# Shaping a nanobody against a DUF6292 protein

The target is a DUF6292 domain-containing protein from Pseudonocardiaceae, possibly one domain of a longer chain.

Target sequence: MDADTTDDLSRGLAAYVHAVAKALDVPVEGTTCEVSDTATAYLALATRLANYPDHDLMLVWSEQHGWEAAVETEPGVVTEVIAYFGDEPLPEPGQVLAFVRAIVEGRHWGGSRPTFSTVDNRRELAARSSRYITGRDSDT

Starting nanobody: QVQLVESGGGLVQAGGSLRLSCAASGFTSSILATYWYRQAPGKEREWVAAIAANIDWTEYADSVKGRFTISRDNAKNTVYLQMNSLKPEDTAVYYCYVLSRGVYWGQGTQVTVSA

Predicted complex (target, then binder):
Amino acid sequence: MDADTTDDLSRGLAAYVHAVAKALDVPVEGTTCEVSDTATAYLALATRLANYPDHDLMLVWSEQHGWEAAVETEPGVVTEVIAYFGDEPLPEPGQVLAFVRAIVEGRHWGGSRPTFSTVDNRRELAARSSRYITGRDSDT
Amino acid sequence: QVQLVESGGGLVQAGGSLRLSCAASGFTSSILATYWYRQAPGKEREWVAAIAANIDWTEYADSVKGRFTISRDNAKNTVYLQMNSLKPEDTAVYYCYVLSRGVYWGQGTQVTVSA
Repeated sequence: MDADTTDDLSRGLAAYVHAVAKALDVPVEGTTCEVSDTATAYLALATRLANYPDHDLMLVWSEQHGWEAAVETEPGVVTEVIAYFGDEPLPEPGQVLAFVRAIVEGRHWGGSRPTFSTVDNRRELAARSSRYITGRDSDT
Repeated sequence: QVQLVESGGGLVQAGGSLRLSCAASGFTSSILATYWYRQAPGKEREWVAAIAANIDWTEYADSVKGRFTISRDNAKNTVYLQMNSLKPEDTAVYYCYVLSRGVYWGQGTQVTVSA
């Protein structure tokens, strides 16, 4: 039972993350997506912040908190979260672009870190993310 | 050297149309999105419209929805703002703004809409 929902979310989330990556010009090699006991994703951005000029900007997604922007302050290990997207776990890719723009401008974005339920939401996340799956099937 | 050159501004009667252009050159990193902002005399600069470079996505400020259309021509590295049904309150300097590795502003083009 739970395996079918996990598989559906894995496909939908991967497609969603790739749509966001395409909007941000992130190649597949710069993305990571994993669905297990938790669902997470990661995008390595080429865009840099003026106050962290030597550090990579990243977007991190989790089913619990949605999108977060972070910088890697020590290679490979240390990250610092600098902003939270907010109340929407699956914003459109263009909304994620707007989030990155605000961060690059140094503007305050949103409020506190959101917390989404991880127990009952996977079916809804799978359904919402499925619209990003390419090769749309219209009865074939 | 990065350049953003706006053009297409001018004087137009209320109800008229103008098409602004933002030509981009010299970018070594990918352009992710282009935005139009405007600034009326004595007011803060405000966002008008956005277009993504890599996906089919546009967004508009409520004040211009249905009247303005943003589009792009990737072959010319140019973004356009088609402004229809212009009103005197649309009078402003219009700025192109590009998100890439960092942010880049154009110099602006004046739009004046007479009653």

The site comprises helical target residues A19, K22–L24, P93–Q95, L97, V100, R101, V104 and E105, together with loop residues D25, L45 and T47. Numbering runs sequentially along each chain and follows no antibody scheme.

All structures and outcomes here come from computation, not from experiment. Each round mutates the baseline, the best nanobody so far.

## Round 1: N54->V, W57->R, S100->Y

In the binder's CDR2, N54 grazes target K22, A23 and D25, and W57 rests on target G94. In CDR3, S100 has a backbone hydrogen bond with target T47.

The calculation strongly disfavors these mutations. No reliable pose emerges. Glycine leaves helix backbone exposed, which a flat tryptophan may cover better than arginine does.

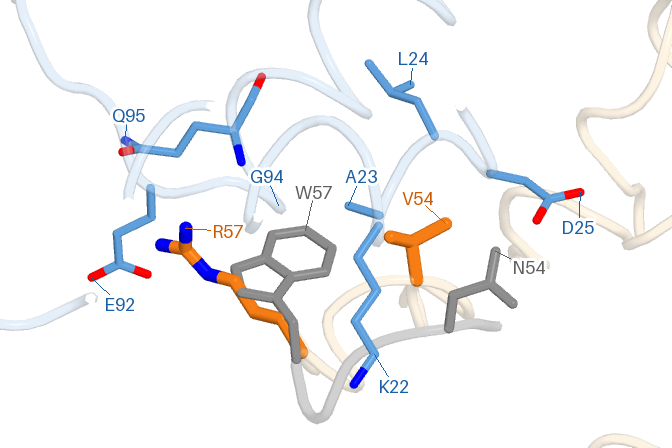
W57->R and N54->V overlaid on the baseline pose near target K22–D25 and G94, with old side chains gray, new ones orange and target residues blue. These views use one predicted model apiece and draw its polar contacts as dashes; only those that persist from model to model count as bonds in the text.

## Round 2: S30->D, A33->V, S100->D

In CDR1, binder S30 hydrogen-bonds to target D25 and A33 brushes target L97. Binder S100 has its bond to target T47.

Computed binding goes down sharply, and the binder's placement becomes uncertain. Aspartate at position 30 would face another negative charge, one plausible cause.

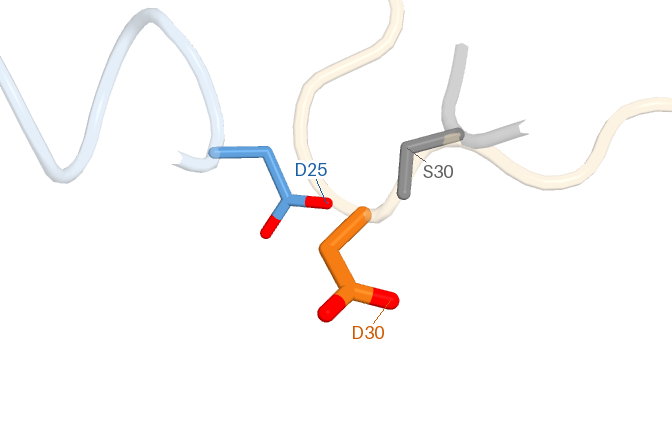
S30->D overlaid on the baseline pose beside target D25.

## Round 3: A52->L, L99->Q, G102->L

Binder A52 lightly touches target L97, L99 lies against target R101 and V104, and G102 has no lasting contact.

The variant is a much poorer predicted binder, without a dependable pose. Polar glutamine may suit this surface less than leucine, although either added leucine could also crowd the interface.

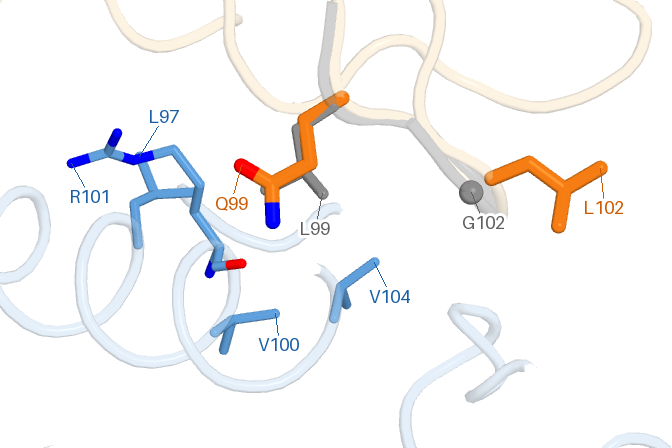
L99->Q and G102->L overlaid on the baseline pose near target L97, V100, R101 and V104.

## Round 4: S30->D, L32->A, L99->V

Binder S30 bonds to target D25, L32 meets target L24, and L99 covers target R101 and V104.

This set is predicted to be very damaging. The model cannot settle on a complex. Shortening both leucines probably leaves hydrophobic gaps, on top of possible repulsion from target D25.

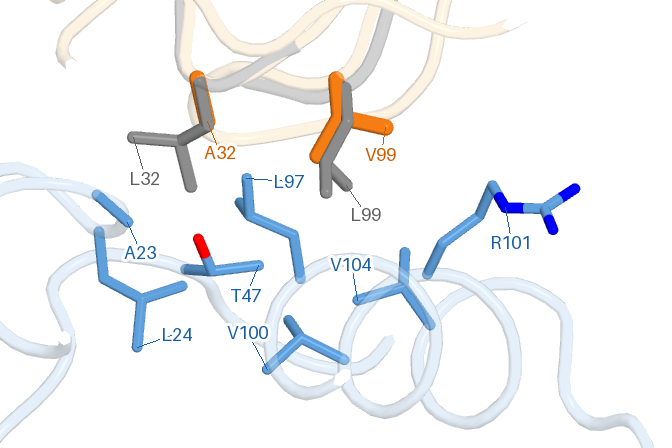
L32->A and L99->V overlaid on the baseline pose near target L24, L97, R101 and V104.

## Round 5: Y35->R, I55->M

Binder Y35 leans on target R101, while I55 nestles against target K22, A23 and P93.

The pair is predicted to bind far more weakly and has no trustworthy pose. An aromatic ring can lie favorably along arginine, whereas a second arginine may repel it. Methionine may also fit less snugly than isoleucine.

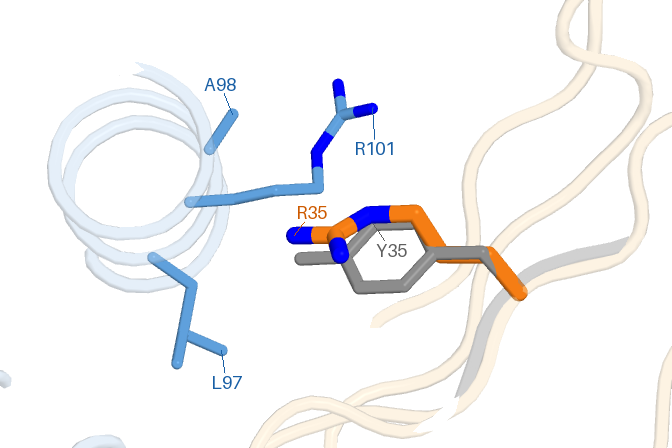
Y35->R overlaid on the baseline pose beside target L97, A98 and R101.

## Round 6: S30->R, L32->A

Binder S30 and L32 contact the adjacent target residues D25 and L24, respectively.

Computed binding goes down, and the pose is again uncertain. Arginine could in principle pair with target D25, but it may be too long here, or unable to offset the lost leucine.

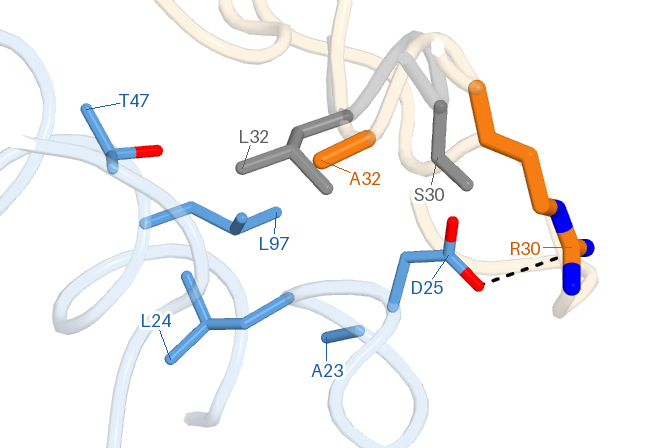
L32->A and S30->R near target L24, D25 and L97.

## Round 7: S29->G, N54->K, G102->Y

Binder S29 and G102 make no steady contact, and N54 only skims target K22, A23 and D25.

The calculation favors this variant, which becomes the baseline with all three mutations. Binder K54 now lies against target D25, Y102 grazes target R48, and G29 stays clear. Charge attraction between lysine and aspartate may help, but its contribution is not isolated.

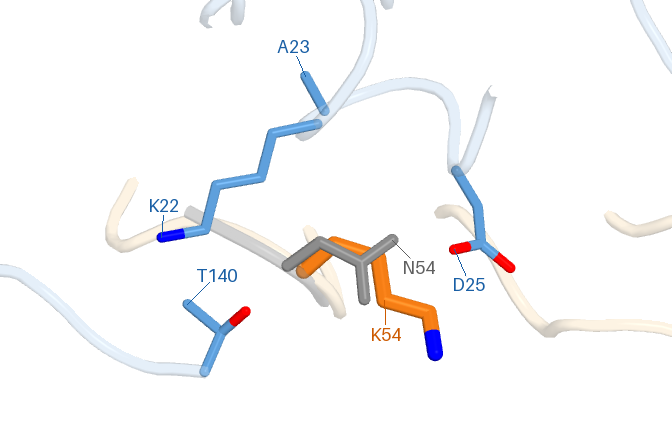
N54->K near target K22, A23 and D25.

## Round 8: L32->F, R101->F

Binder L32 sits on target L24. Binder R101 forms a backbone-to-backbone hydrogen bond with target R48, which brings two positive charges close.

The mutations are predicted to be highly damaging, and no convincing pose remains. Removing the like charge is evidently not enough, and phenylalanine may be too bulky at position 32.

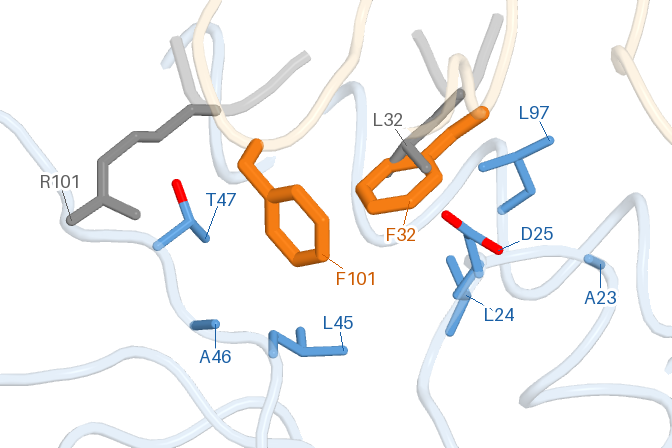
L32->F and R101->F near target L24, L45, T47 and L97.

## Round 9: K54->N, R101->W, V103->Q

Binder K54 contacts target D25, R101 bonds to the backbone of target R48, and V103 rests on target V104.

This is a poorer predicted binder. Its W101 lies on target L45 and T47, while Q103 touches target V104 and E105 and hydrogen-bonds to the V104 backbone. Binder N54 makes only glancing contact, and the bond from S100 to target T47 disappears. The lost interactions may outweigh the new ones.

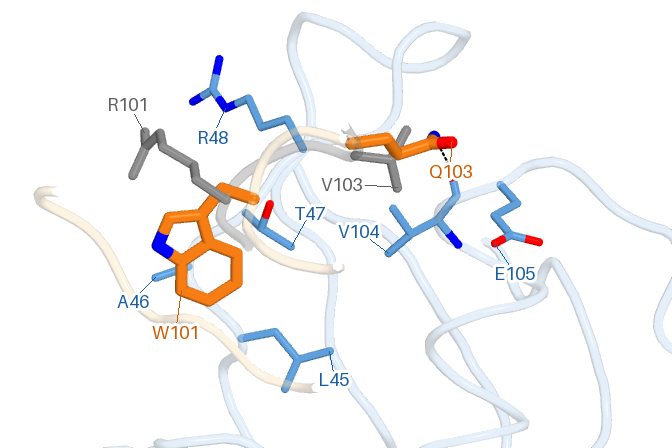
R101->W and V103->Q near target L45, T47, V104 and E105.

## Round 10: A33->P, Y97->R

In this baseline, binder A33 presses on target L97. Binder Y97 lies against target R101 and E105, hydrogen-bonding to the latter.

Computed binding drops steeply, with no reliable placement. Proline may distort the end of CDR1, and arginine, though complementary to target E105, would approach the positive target R101.

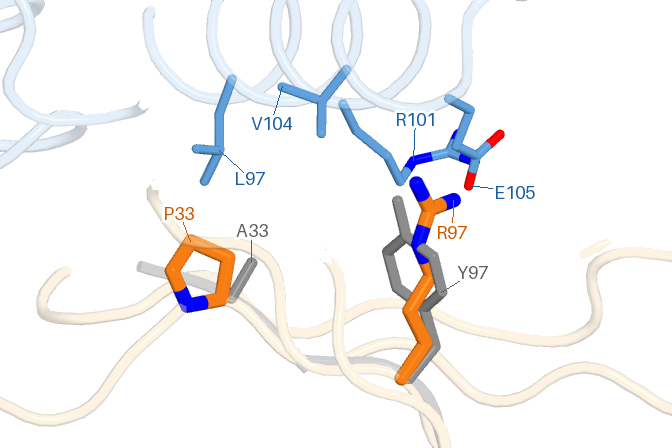
Y97->R and A33->P overlaid on the baseline pose near target L97, R101 and E105.

## Round 11: A33->G, K54->N

Binder A33 contacts target L97, and K54 contacts target D25.

The variant is predicted to bind more tightly, and both mutations enter the baseline. Binder G33 has no steady contact and N54 touches only lightly, but L32 now reaches target L97 as well as L24. Removing a methyl group may let that leucine settle in, though neither mutation is tested alone. The lysine at position 54 appears dispensable.

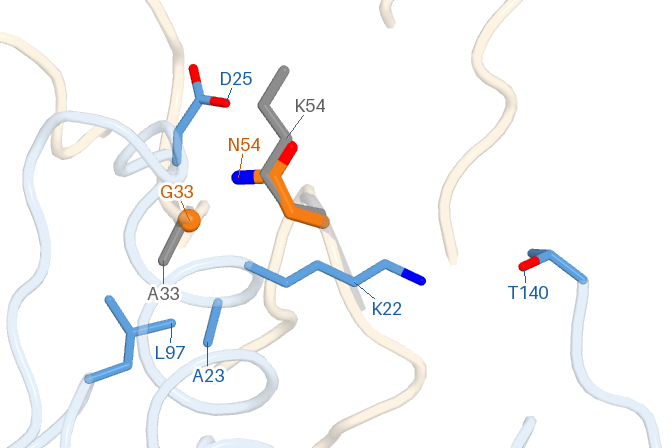
K54->N and A33->G near target K22, A23, D25 and L97.

## Round 12: L32->F, L99->T

Binder L32 bridges target L24 and L97, while L99 lies on target R101 and V104.

The calculation heavily disfavors the pair and finds no dependable pose. Every variant replacing either leucine has fared poorly, which suggests that their size and shape matter, though other mutations always come along.

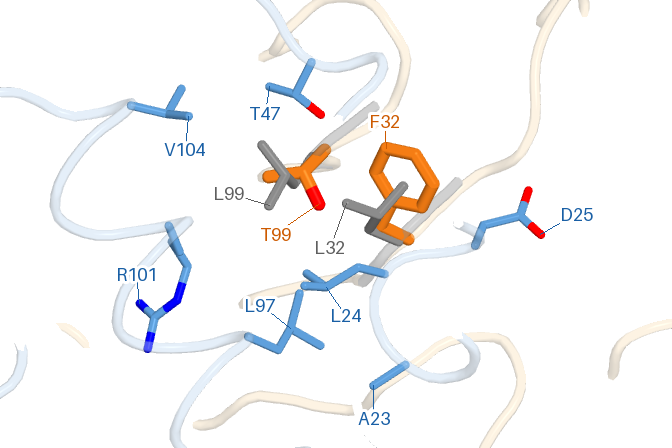
L32->F and L99->T overlaid on the baseline pose near target L24, L97, R101 and V104.

## Round 13: R101->W, Y102->G, V103->Q

By now binder R101 only brushes target A46, T47 and R48. Binder Y102 has no stable contact, and V103 grazes target V104.

The combination is predicted to be advantageous, and all three mutations carry forward. Binder W101 spreads across target L45, T47, V100 and V104, Q103 meets target E105, and G102 stays clear. Binder Y37 loses a hydrogen bond to target E105, Y97 its packing there, and L99 its contact with target V104.

The round 9 variant has the same tryptophan and glutamine but lacks the glycines at positions 33 and 102. One or both glycines may allow the tryptophan to cover more hydrophobic surface.

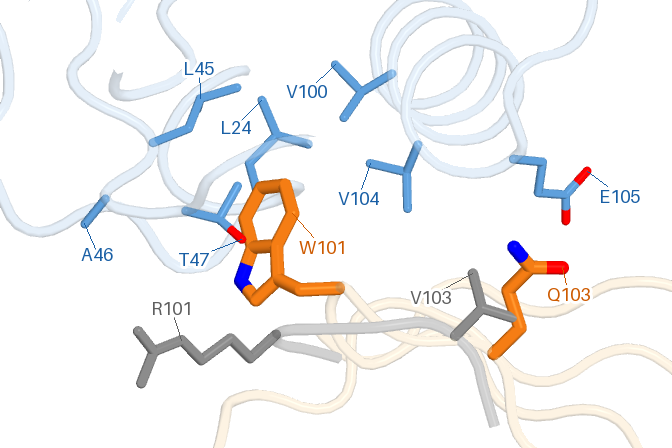
R101->W and V103->Q near target L45, T47, V100, V104 and E105.

## Round 14: Y35->Q, W57->Q

Binder Y35 lies along target R101, and W57 covers target G94.

The result is a far poorer predicted binder whose pose is unresolved. Glutamine probably cannot replace the broad face of an aromatic ring, but either site could be responsible.

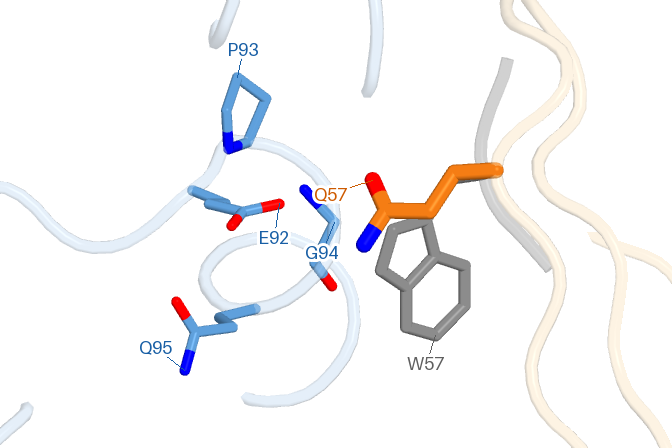
W57->Q overlaid on the baseline pose beside target E92, P93, G94 and Q95.

## Round 15: Y35->H, W101->F

Binder Y35 contacts target R101, and W101 spans target L45, T47, V100 and V104.

Computed binding goes down greatly, leaving no credible pose. Both replacements are aromatic but smaller, so they may cover too little surface.

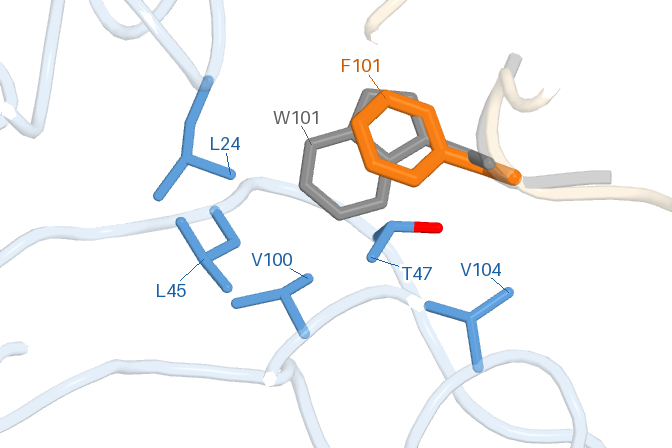
W101->F overlaid on the baseline pose near target L45, T47, V100 and V104.

## The final design

The best design comes from round 13. It carries S29->G, A33->G, R101->W and V103->Q, with positions 54 and 102 back at their starting residues. Its interface is modelled with confidence, and it is a far better predicted binder than the start.

Final nanobody: QVQLVESGGGLVQAGGSLRLSCAASGFTGSILGTYWYRQAPGKEREWVAAIAANIDWTEYADSVKGRFTISRDNAKNTVYLQMNSLKPEDTAVYYCYVLSWGQYWGQGTQVTVSA

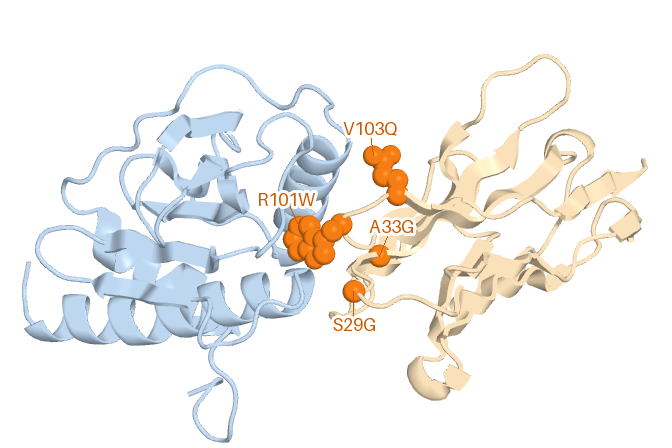
The whole final complex, with the target pale blue, the binder pale orange and side chains that differ from the start as orange spheres.

## What the target wants

Every round combines mutations, so preferences at single positions are inferences. The predictions favor well-fitted hydrophobic side chains: binder L32 on target L24 and L97, I55 on target K22, A23 and P93, W57 over target G94, and W101 across target L45, T47, V100 and V104. The tryptophan at 101 is favored alongside glycines at binder positions 33 and 102.

Around target R101, the modelled interface uses binder Y35, Y97 and L99 for packing and framework Y37 for a hydrogen bond. Polar groups serve the acidic edges, with binder S30 bonding to target D25, and Y97 and Q103 meeting target E105.

The predictions argue against placing a negative charge opposite target D25 or a positive one beside target R101. They also discourage resizing binder L32, making L99 shorter or polar, and trading the interface aromatics for smaller or charged side chains.